Refining a nanobody against a Bacillales nucleotidyltransferase domain

A proline in a surface loop marks this site on the polymerase beta nucleotidyltransferase domain-containing protein from Bacillales. Two glutamates lie just before it, and a second proline, a tyrosine and an arginine follow.

Target sequence: MDLNSADREQILSFLKKIIVETLHDQSVKVYLFGSWARKEEKRTSDIDIALSADSAIPISKWVELRERIEESPLPYRVDLVDLSKADQAMKEKVKKEGILWND

Starting nanobody: QVQLVESGGGLVQPGGSLRLSCAASGFTVSKNRMTWVRQAPGKGPEWIAVINKDGEIIRTDSTKGRFTISRDNAKNTLYLQMTSLKPEDTALYYCAKFKYIENINDYRGPGTQVTVSS

Backbone model:
Amino acid sequence: MDLNSADREQILSFLKKIIVETLHDQSVKVYLFGSWARKEEKRTSDIDIALSADSAIPISKWVELRERIEESPLPYRVDLVDLSKADQAMKEKVKKEGILWND
Amino acid sequence: QVQLVESGGGLVQPGGSLRLSCAASGFTVSKNRMTWVRQAPGKGPEWIAVINKDGEIIRTDSTKGRFTISRDNAKNTLYLQMTSLKPEDTALYYCAKFKYIENINDYRGPGTQVTVSS
């Protein structure tokens, strides 16, 4: 079952709020990419998020972010990618299709 | 052992209302992410609404705000209030304790049938 555009907007807005609030004190860019960015998601598709930071995001922030996502009512897995550790293919994918969430 | 038992389904005319109940045992509803799911013949399961342990709710837009999830912690029971029912709402409705959508059938009840005559 594919989501309609209103459901996807509600789900993505909910996730965006969690990520932006958790990382507000970090110098990090947050991108939606993958099937949800392309509007091709399926019923069980993971939501793919890339993080691009000038300096390492503290481990405590990573733990907090994952915990807040897992405790949320969102029924989807969220895949968080640290772009500083990603291979070149992944970096190009995010460059091509990524949607910036935080200005 | 986790058990979930739904009730409150039945035959109803279009425009009608139903309240579904899901009695849980073997775990605490208020400490878990809970959902109502429906499945029409020949179709995959569709999550309708999710409530987490903090009481935050996300609802599918396909029901146009007509369905409301809630719980009664003292009774360890989950509810689905359904209004303005339409023939396309005809389905087996079940509750589930789950972590992610791919595991939505791991801890579910047998369901209660809702039939909306057209």
């Amino acid at each position: 079952m594919d989501l309609n555009s209103a459901d996807r907007e509600q789900i993505l807005s909910f996730l965006k709020k969690i990520i932006v609030e958790t990382l507000h004190d970090q110098s990090v860019k947050v991108y939606l990419f993958g099937s949800w960015a392309r509007k091709e998601e399926k019923r069980t598709s993971d939501i793919d998020i890339a993080l691009s930071a000038d300096s390492a995001i503290p481990i405590s922030k990573w733990v907090e972010l994952r915990e807040r996502i897992e405790e949320s009512p969102l029924p989807y897995r969220v895949d968080l990618v640290d772009l500083s550790k990603a291979d070149q293919a992944m970096k190009e994918k995010v460059k091509k299709e990524g949607i910036l969430w935080n200005d | 052992q986790v058990q979930l038992v739904e009730s409150g389904g039945g035959l109803v005319q279009p425009g009608g209302s139903l309240r579904l109940s899901c009695a849980a045992s073997g775990f605490t509803v208020s400490k878990n992410r809970m959902t109502w799911v429906r499945q029409a013949p020949g179709k995959g399961p569709e999550w309708i609404a999710v409530i987490n342990k903090d009481g935050e709710i996300i609802r599918t837009d396909s029901t146009k705000g007509r369905f409301t999830i809630s719980r009664d912690n003292a009774k360890n029971t989950l509810y689905l209030q359904m209004t303005s029912l339409k023939p396309e709402d005809t389905a087996l409705y079940y509750c589930a304790k789950f972590k992610y959508i791919e595991n939505i059938n791991d801890y579910r009840g047998p369901g209660t049938q809702v039939t909306v005559s057209s």

All structures and outcomes here are computed predictions, not measurements. Numbering runs sequentially along each chain, without an antibody scheme. Each mutant is built from and compared with the current lead, initially the starting nanobody.

1. Is predicted binding worse or better with R59G, Y100V and E102D? Far worse. In the current lead's CDR3, Y100 rests against target Y76 and R77, and E102 forms a salt bridge with that arginine. Binder R59 only grazes target Q10. The mutant cannot be placed reliably, perhaps because the shorter CDR3 side chains lose their reach, though no single replacement can be blamed.

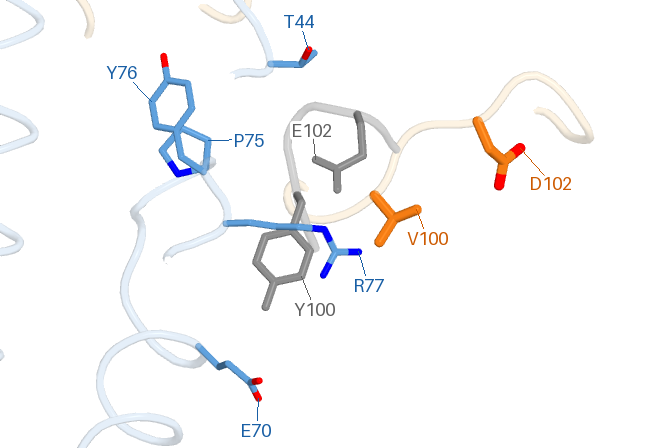
Y100V and E102D overlaid on the earlier pose near target T44, Y76 and R77, with old side chains gray, new ones orange and target residues blue. Throughout, dashed lines are the polar contacts of just the one model drawn; some don't hold up in repeat predictions, and the text doesn't count them.

2. How does E102L change predicted affinity? It lowers it sharply. Binder E102 lies against target T44 and pairs with the positive charge of target R77. Leucine cannot form that salt bridge, which may explain why no dependable binding arrangement emerges.

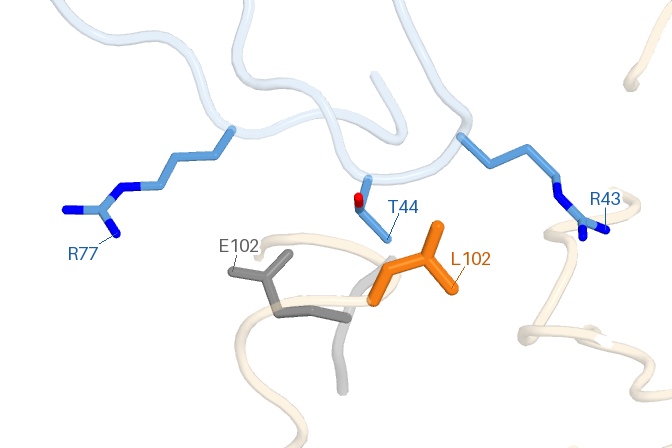
E102L beside target R43, T44 and R77.

3. What is the verdict on K53H with K99Q? Unfavourable; modelled binding falls steeply. Binder K53 in CDR2 makes a salt bridge with target E71, while binder K99 in CDR3 brushes target E70. Removing positive charge beside these glutamates is a plausible cause, but the mutant's position is uncertain and the two effects cannot be separated.

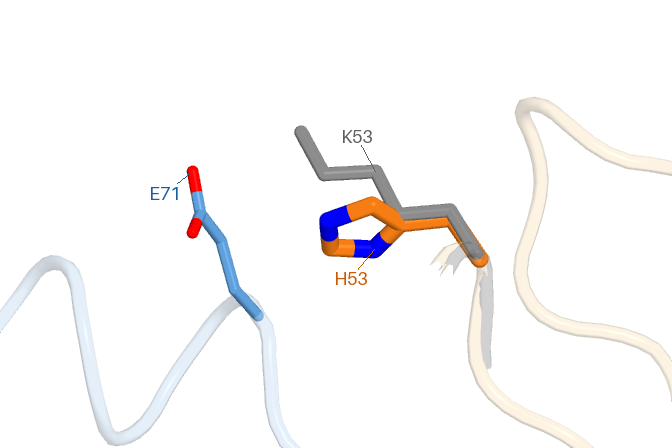
K53H overlaid on the earlier pose beside target E71.

4. Would the nanobody bind better or worse after N52D and F98L? Much worse, by prediction. Binder N52 in CDR2 hydrogen-bonds to the backbone of target E71, and binder F98 in CDR3 covers target P75. Aspartate would bring negative charge to an acidic stretch, and leucine would take an aromatic face off the proline. Either could matter, but there is no trustworthy complex to inspect.

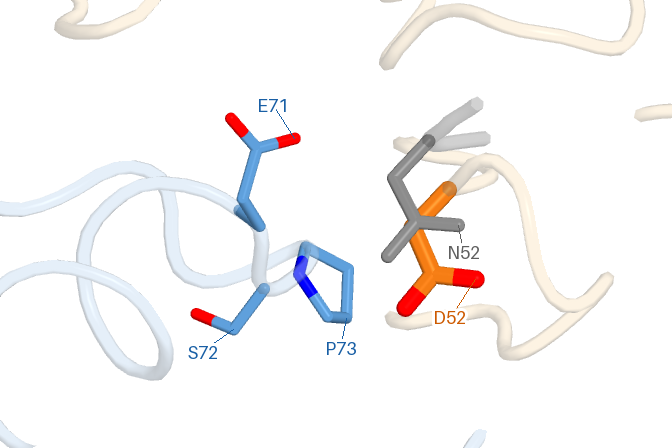
N52D beside target E71, S72 and P73.

5. Could you say whether R33W with N52F is a favourable change? No, it is predicted to be strongly unfavourable. Binder R33 in CDR1 hydrogen-bonds to the backbone of target E70 and S72, and binder N52 to that of target E71. Bulky rings probably suit this polar stretch poorly, and the mutant finds no convincing fit.

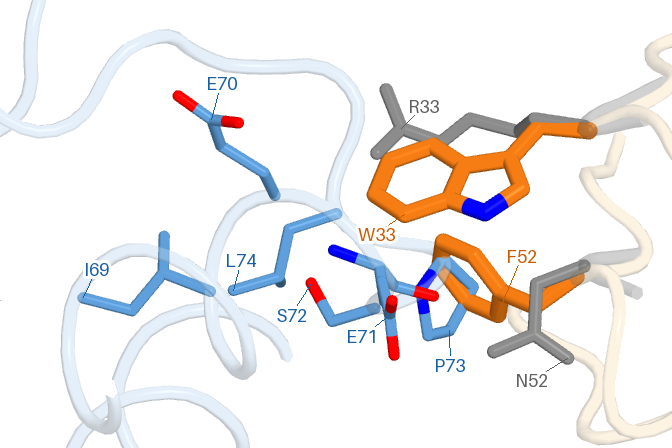
R33W and N52F overlaid on the earlier pose along target I69 to L74.

6. Does the nanobody bind better with R33Y, E56F and R59Q? No, predicted binding is far worse. In the current lead, R33 holds the target backbone, E56 in CDR2 leans on target P73, and R59 skims target Q10. Losing the hydrogen bonds from position 33 is one possible cause, but three replacements and an unreliable structure leave the matter open.

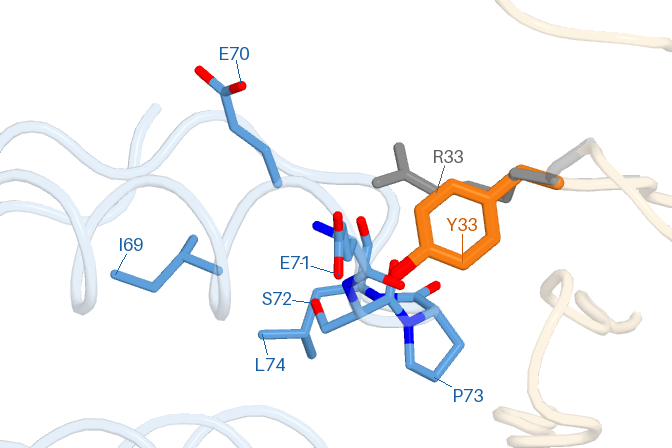
R33Y overlaid on the earlier pose along target I69 to L74.

7. Is predicted binding worse or better with I57W? Better. Binder I57 in CDR2 only grazes target P73, and tryptophan makes similarly light contact with target P73 and F14. Such faint contacts do not explain the gain. I57W is carried forward into the current lead.

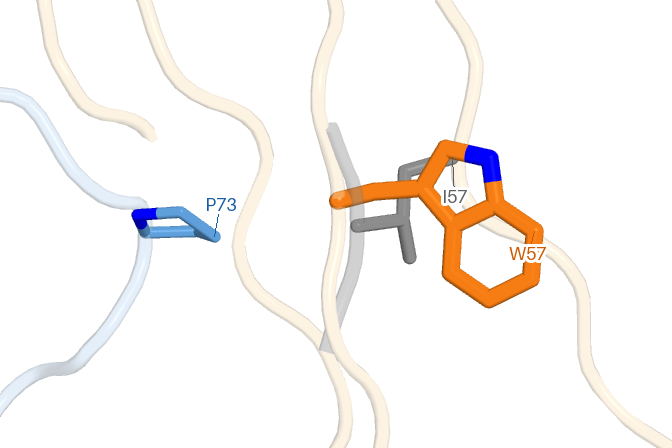
I57W near target P73.

8. How do N52S and D106L change predicted affinity? They raise it. Serine at binder position 52 keeps the hydrogen bond to the backbone of target E71 and still nestles against target S72 and P73. Binder position 106 in CDR3 has no lasting target contact before or after, while binder E102 regains its starting contact with target T44. A smaller polar residue may fit the loop more easily, though this mutant cannot divide the credit. Both replacements join the current lead.

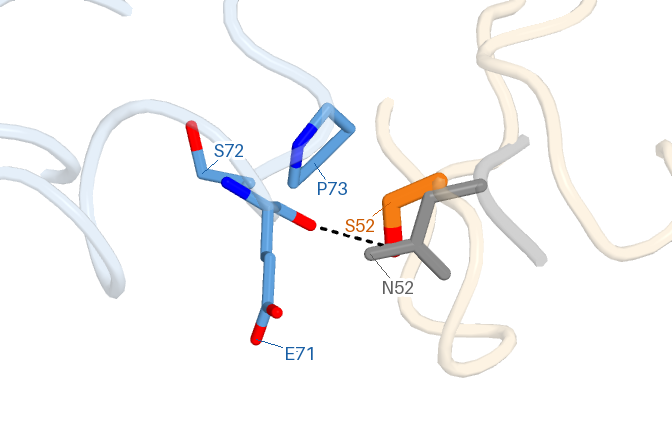
N52S beside target E71, S72 and P73.

9. What verdict does Y100W earn? Neutral; computed binding is about flat. In the current lead, Y100 lies against target Y76 and R77 and hydrogen-bonds to target E70. Tryptophan touches all three without that bond, suggesting that either ring supplies the packing and the bond is dispensable. The current lead keeps tyrosine.

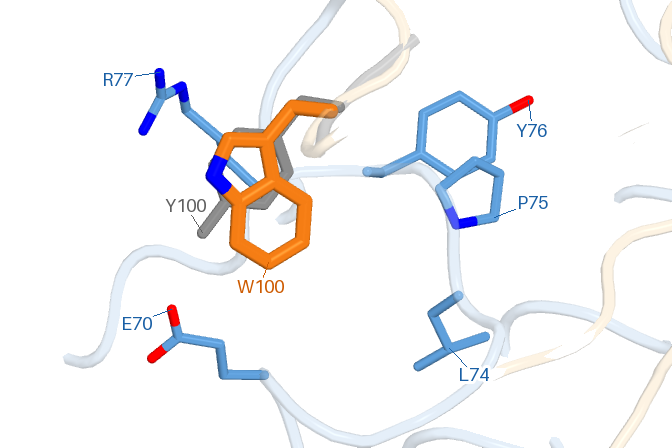
Y100W among target E70, Y76 and R77.

10. Would the nanobody bind better or worse after S52N? Far worse, according to the prediction. The restored asparagine still bonds to the backbone of target E71 and touches target P73, but loses the packing against target S72. Elsewhere, binder E46 comes near the like-charged target D7, and binder D61 gains a backbone hydrogen bond to target Q10. The larger side chain may shift the whole nanobody, and the result points to serine as the source of the gain in mutant 8.

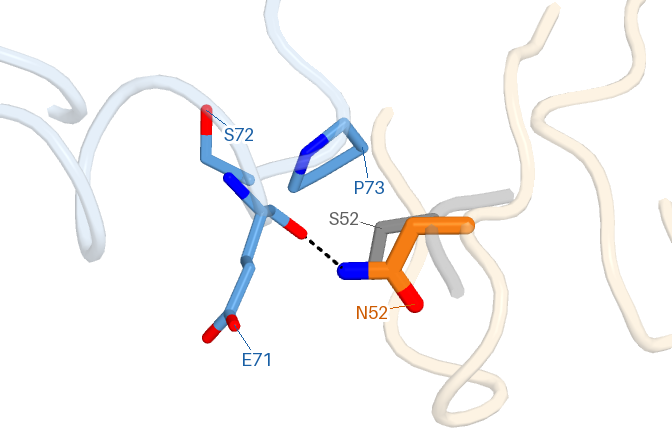
S52N beside target E71, S72 and P73.

11. Is R33Y with Y100R a favourable change? No, modelled binding drops heavily. Tyrosine is unlikely to reproduce the bonds from binder R33 to the backbone of target E70 and S72. Arginine at binder position 100 would replace a ring lying against target Y76 and R77 with a charge that could repel the latter. Both are inferences, since the mutant cannot be positioned with confidence.

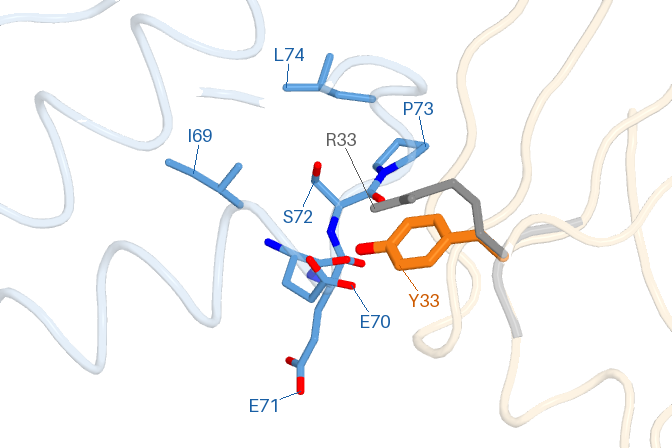
R33Y overlaid on the earlier pose near target E70, S72 and L74.

12. Does the nanobody bind better with I101Q? No, it is expected to bind worse. Binder I101 in CDR3 sits against target T44, P75 and Y76, with a backbone-to-backbone hydrogen bond to that proline. Glutamine gives these up and merely brushes target E70. Binder E102 loses target T44 and R77, and binder Y100 loses its bond to target E70. New contacts, including a salt bridge from binder R33 to target E70, do not compensate. The isoleucine appears to anchor CDR3.

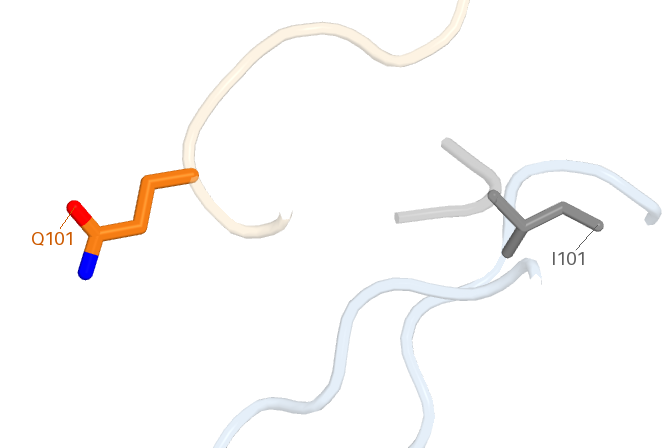
I101Q, with the old binder overlaid on the new pose.

13. Is predicted binding worse or better with R33K, I58L and N103E? Better. Binder K33 bonds to the backbone of target S72 and L74, where arginine reaches E70 and S72. Binder L58 in CDR2 keeps target F14 and P73 and adds Q10 and L74. Binder E103 in CDR3 now just reaches target R77, while binder Y100 loses its bond to target E70. Fuller hydrophobic packing may contribute, but no replacement is tested alone. All three enter the current lead.

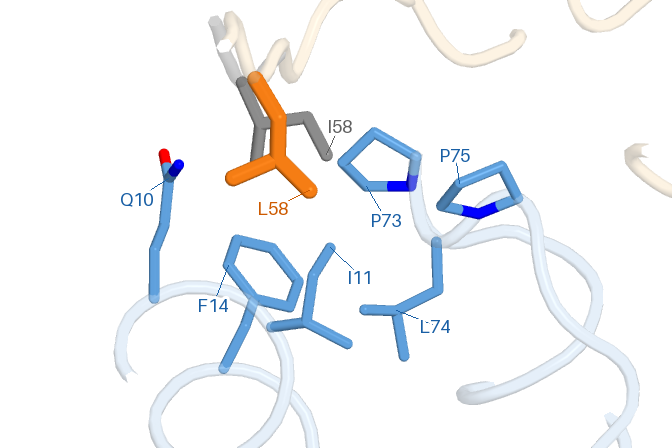
I58L among target Q10, F14, P73 and L74.

14. How do S52N, L58D and R59Q change predicted affinity? They lower it greatly. Aspartate would put a charge where binder L58 meets the nonpolar target F14, P73 and L74, and S52N is already costly alone in mutant 10. Binder R59 bonds to target Q10 through its backbone, which glutamine could in principle preserve. No reliable complex emerges to distinguish these effects.

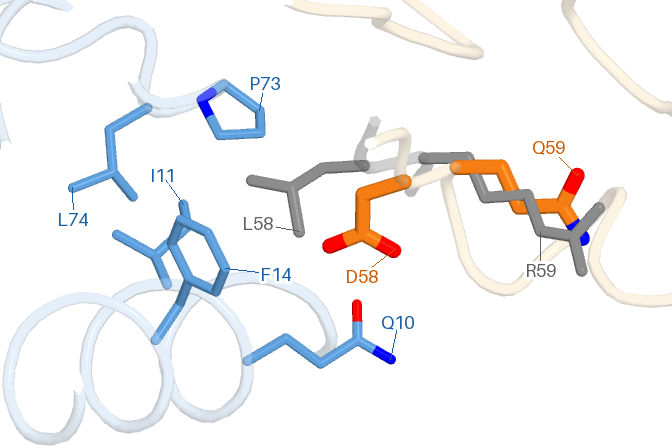
L58D and R59Q near target Q10, F14, P73 and L74.

15. What is the verdict on I101L, E102D and N105D? Unfavourable; computed binding goes down. Binder L101 retains target P75 and Y76, including the backbone bond, and binder D102 retains the salt bridge to target R77, but both lose target T44. Binder position 105 makes no steady contact either way. Although binder E103 gains a salt bridge to target R77, the extra pairing apparently cannot make up for looser packing.

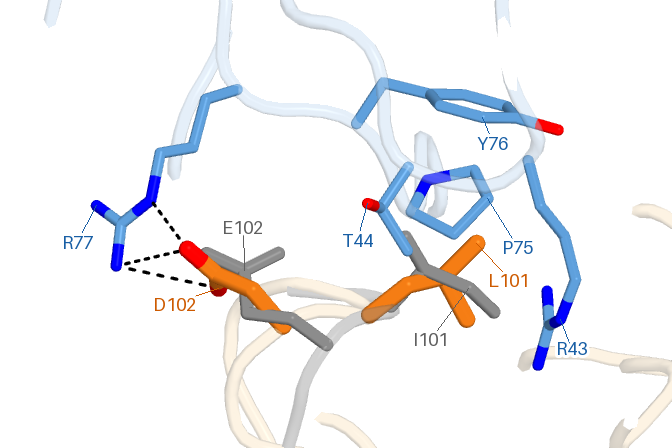
I101L and E102D near target T44, P75, Y76 and R77.

16. Would the nanobody bind better or worse after S52R? Much worse, as modelled. Arginine keeps serine's contacts with target S72 and P73, and adds packing and a salt bridge with target E71, plus a hydrogen bond to its backbone. These contacts do not explain the loss. Since asparagine also does poorly here, limited room is a reasonable guess.

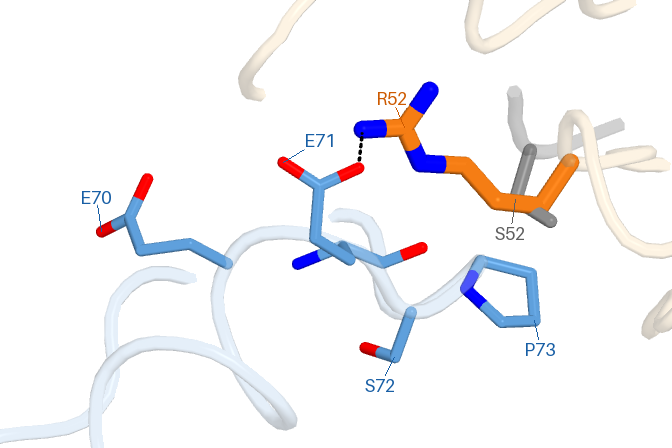
S52R beside target E70, E71, S72 and P73.

17. Could you say whether S52M, E56W and I101K together are favourable? No, the prediction is strongly unfavourable. Methionine adds bulk where binder S52 meets target S72 and P73, and tryptophan does so where binder E56 meets target F14 and P73. Lysine puts a charge in the place of binder I101, against target P75 and Y76. Any of these could account for the lack of a credible fit.

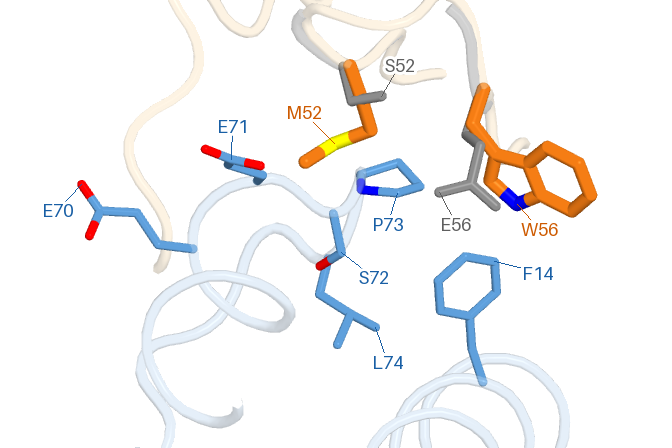
E56W and S52M overlaid on the earlier pose near target F14, S72 and P73.

18. Does the nanobody bind better with D54N, L58K and I101V? No, predicted binding is far worse. Binder D54 in CDR2 hardly reaches target E71, whereas binder L58 and I101 cover the patches around target P73 and P75. A charge in the first patch and a shorter side chain in the second are the likelier causes, although the mutant's placement is too uncertain to tell.

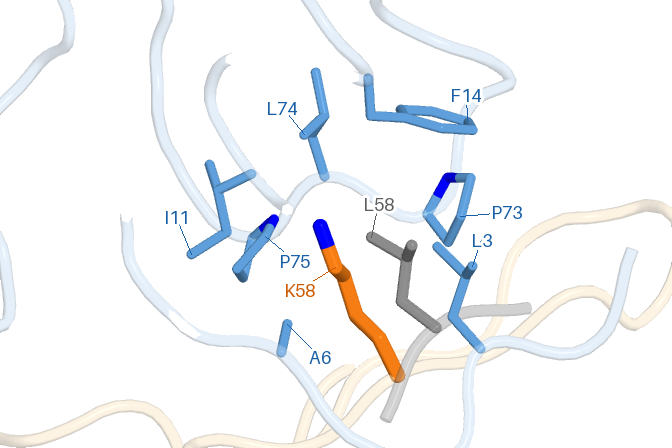
L58K among target I11, F14, P73 and L74.

The best design overall is mutant 13, which carries R33K, N52S, I57W, I58L, N103E and D106L. It is predicted to bind far better than the starting nanobody, with moderate confidence in its modelled interface.

Final sequence: QVQLVESGGGLVQPGGSLRLSCAASGFTVSKNKMTWVRQAPGKGPEWIAVISKDGEWLRTDSTKGRFTISRDNAKNTLYLQMTSLKPEDTALYYCAKFKYIEEINLYRGPGTQVTVSS

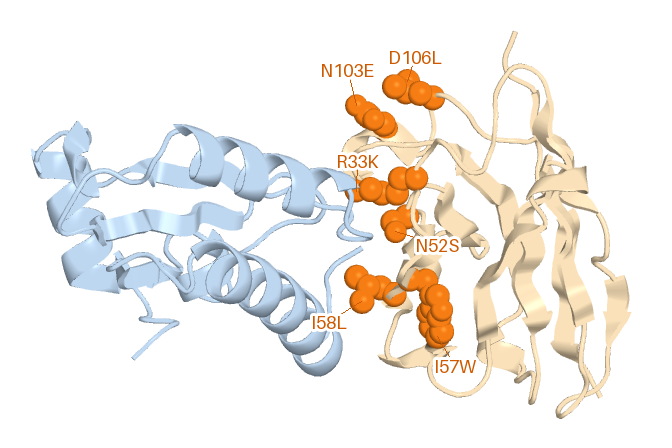
The final complex, with the target pale blue, the binder pale orange and side chains that differ from the start as orange spheres.

What, then, does this target want from a binder? The predictions favour close, largely nonpolar cover for its two loop prolines. Binder V50 and L58 meet target P73, with the leucine extending to target F14 and L74, while binder W47, F98 and I101 surround target P75. Of these, only I101 is replaced alone, and W47 and V50 are never varied. Tryptophan is favoured at binder position 57, for reasons the contacts leave unclear.

Around that core, the predictions favour a small serine at binder position 52, a lysine or arginine at 33 to bond with the target backbone, an aromatic ring at 100, and a glutamate at 102 that reaches both target T44 and R77. They argue against larger residues at binder position 52, a polar residue at 101 and loss of the acid at 102. On the weaker evidence of combined replacements, they also disfavour rings at 33, charges at 58 and removal of the binder lysines near target E70 and E71.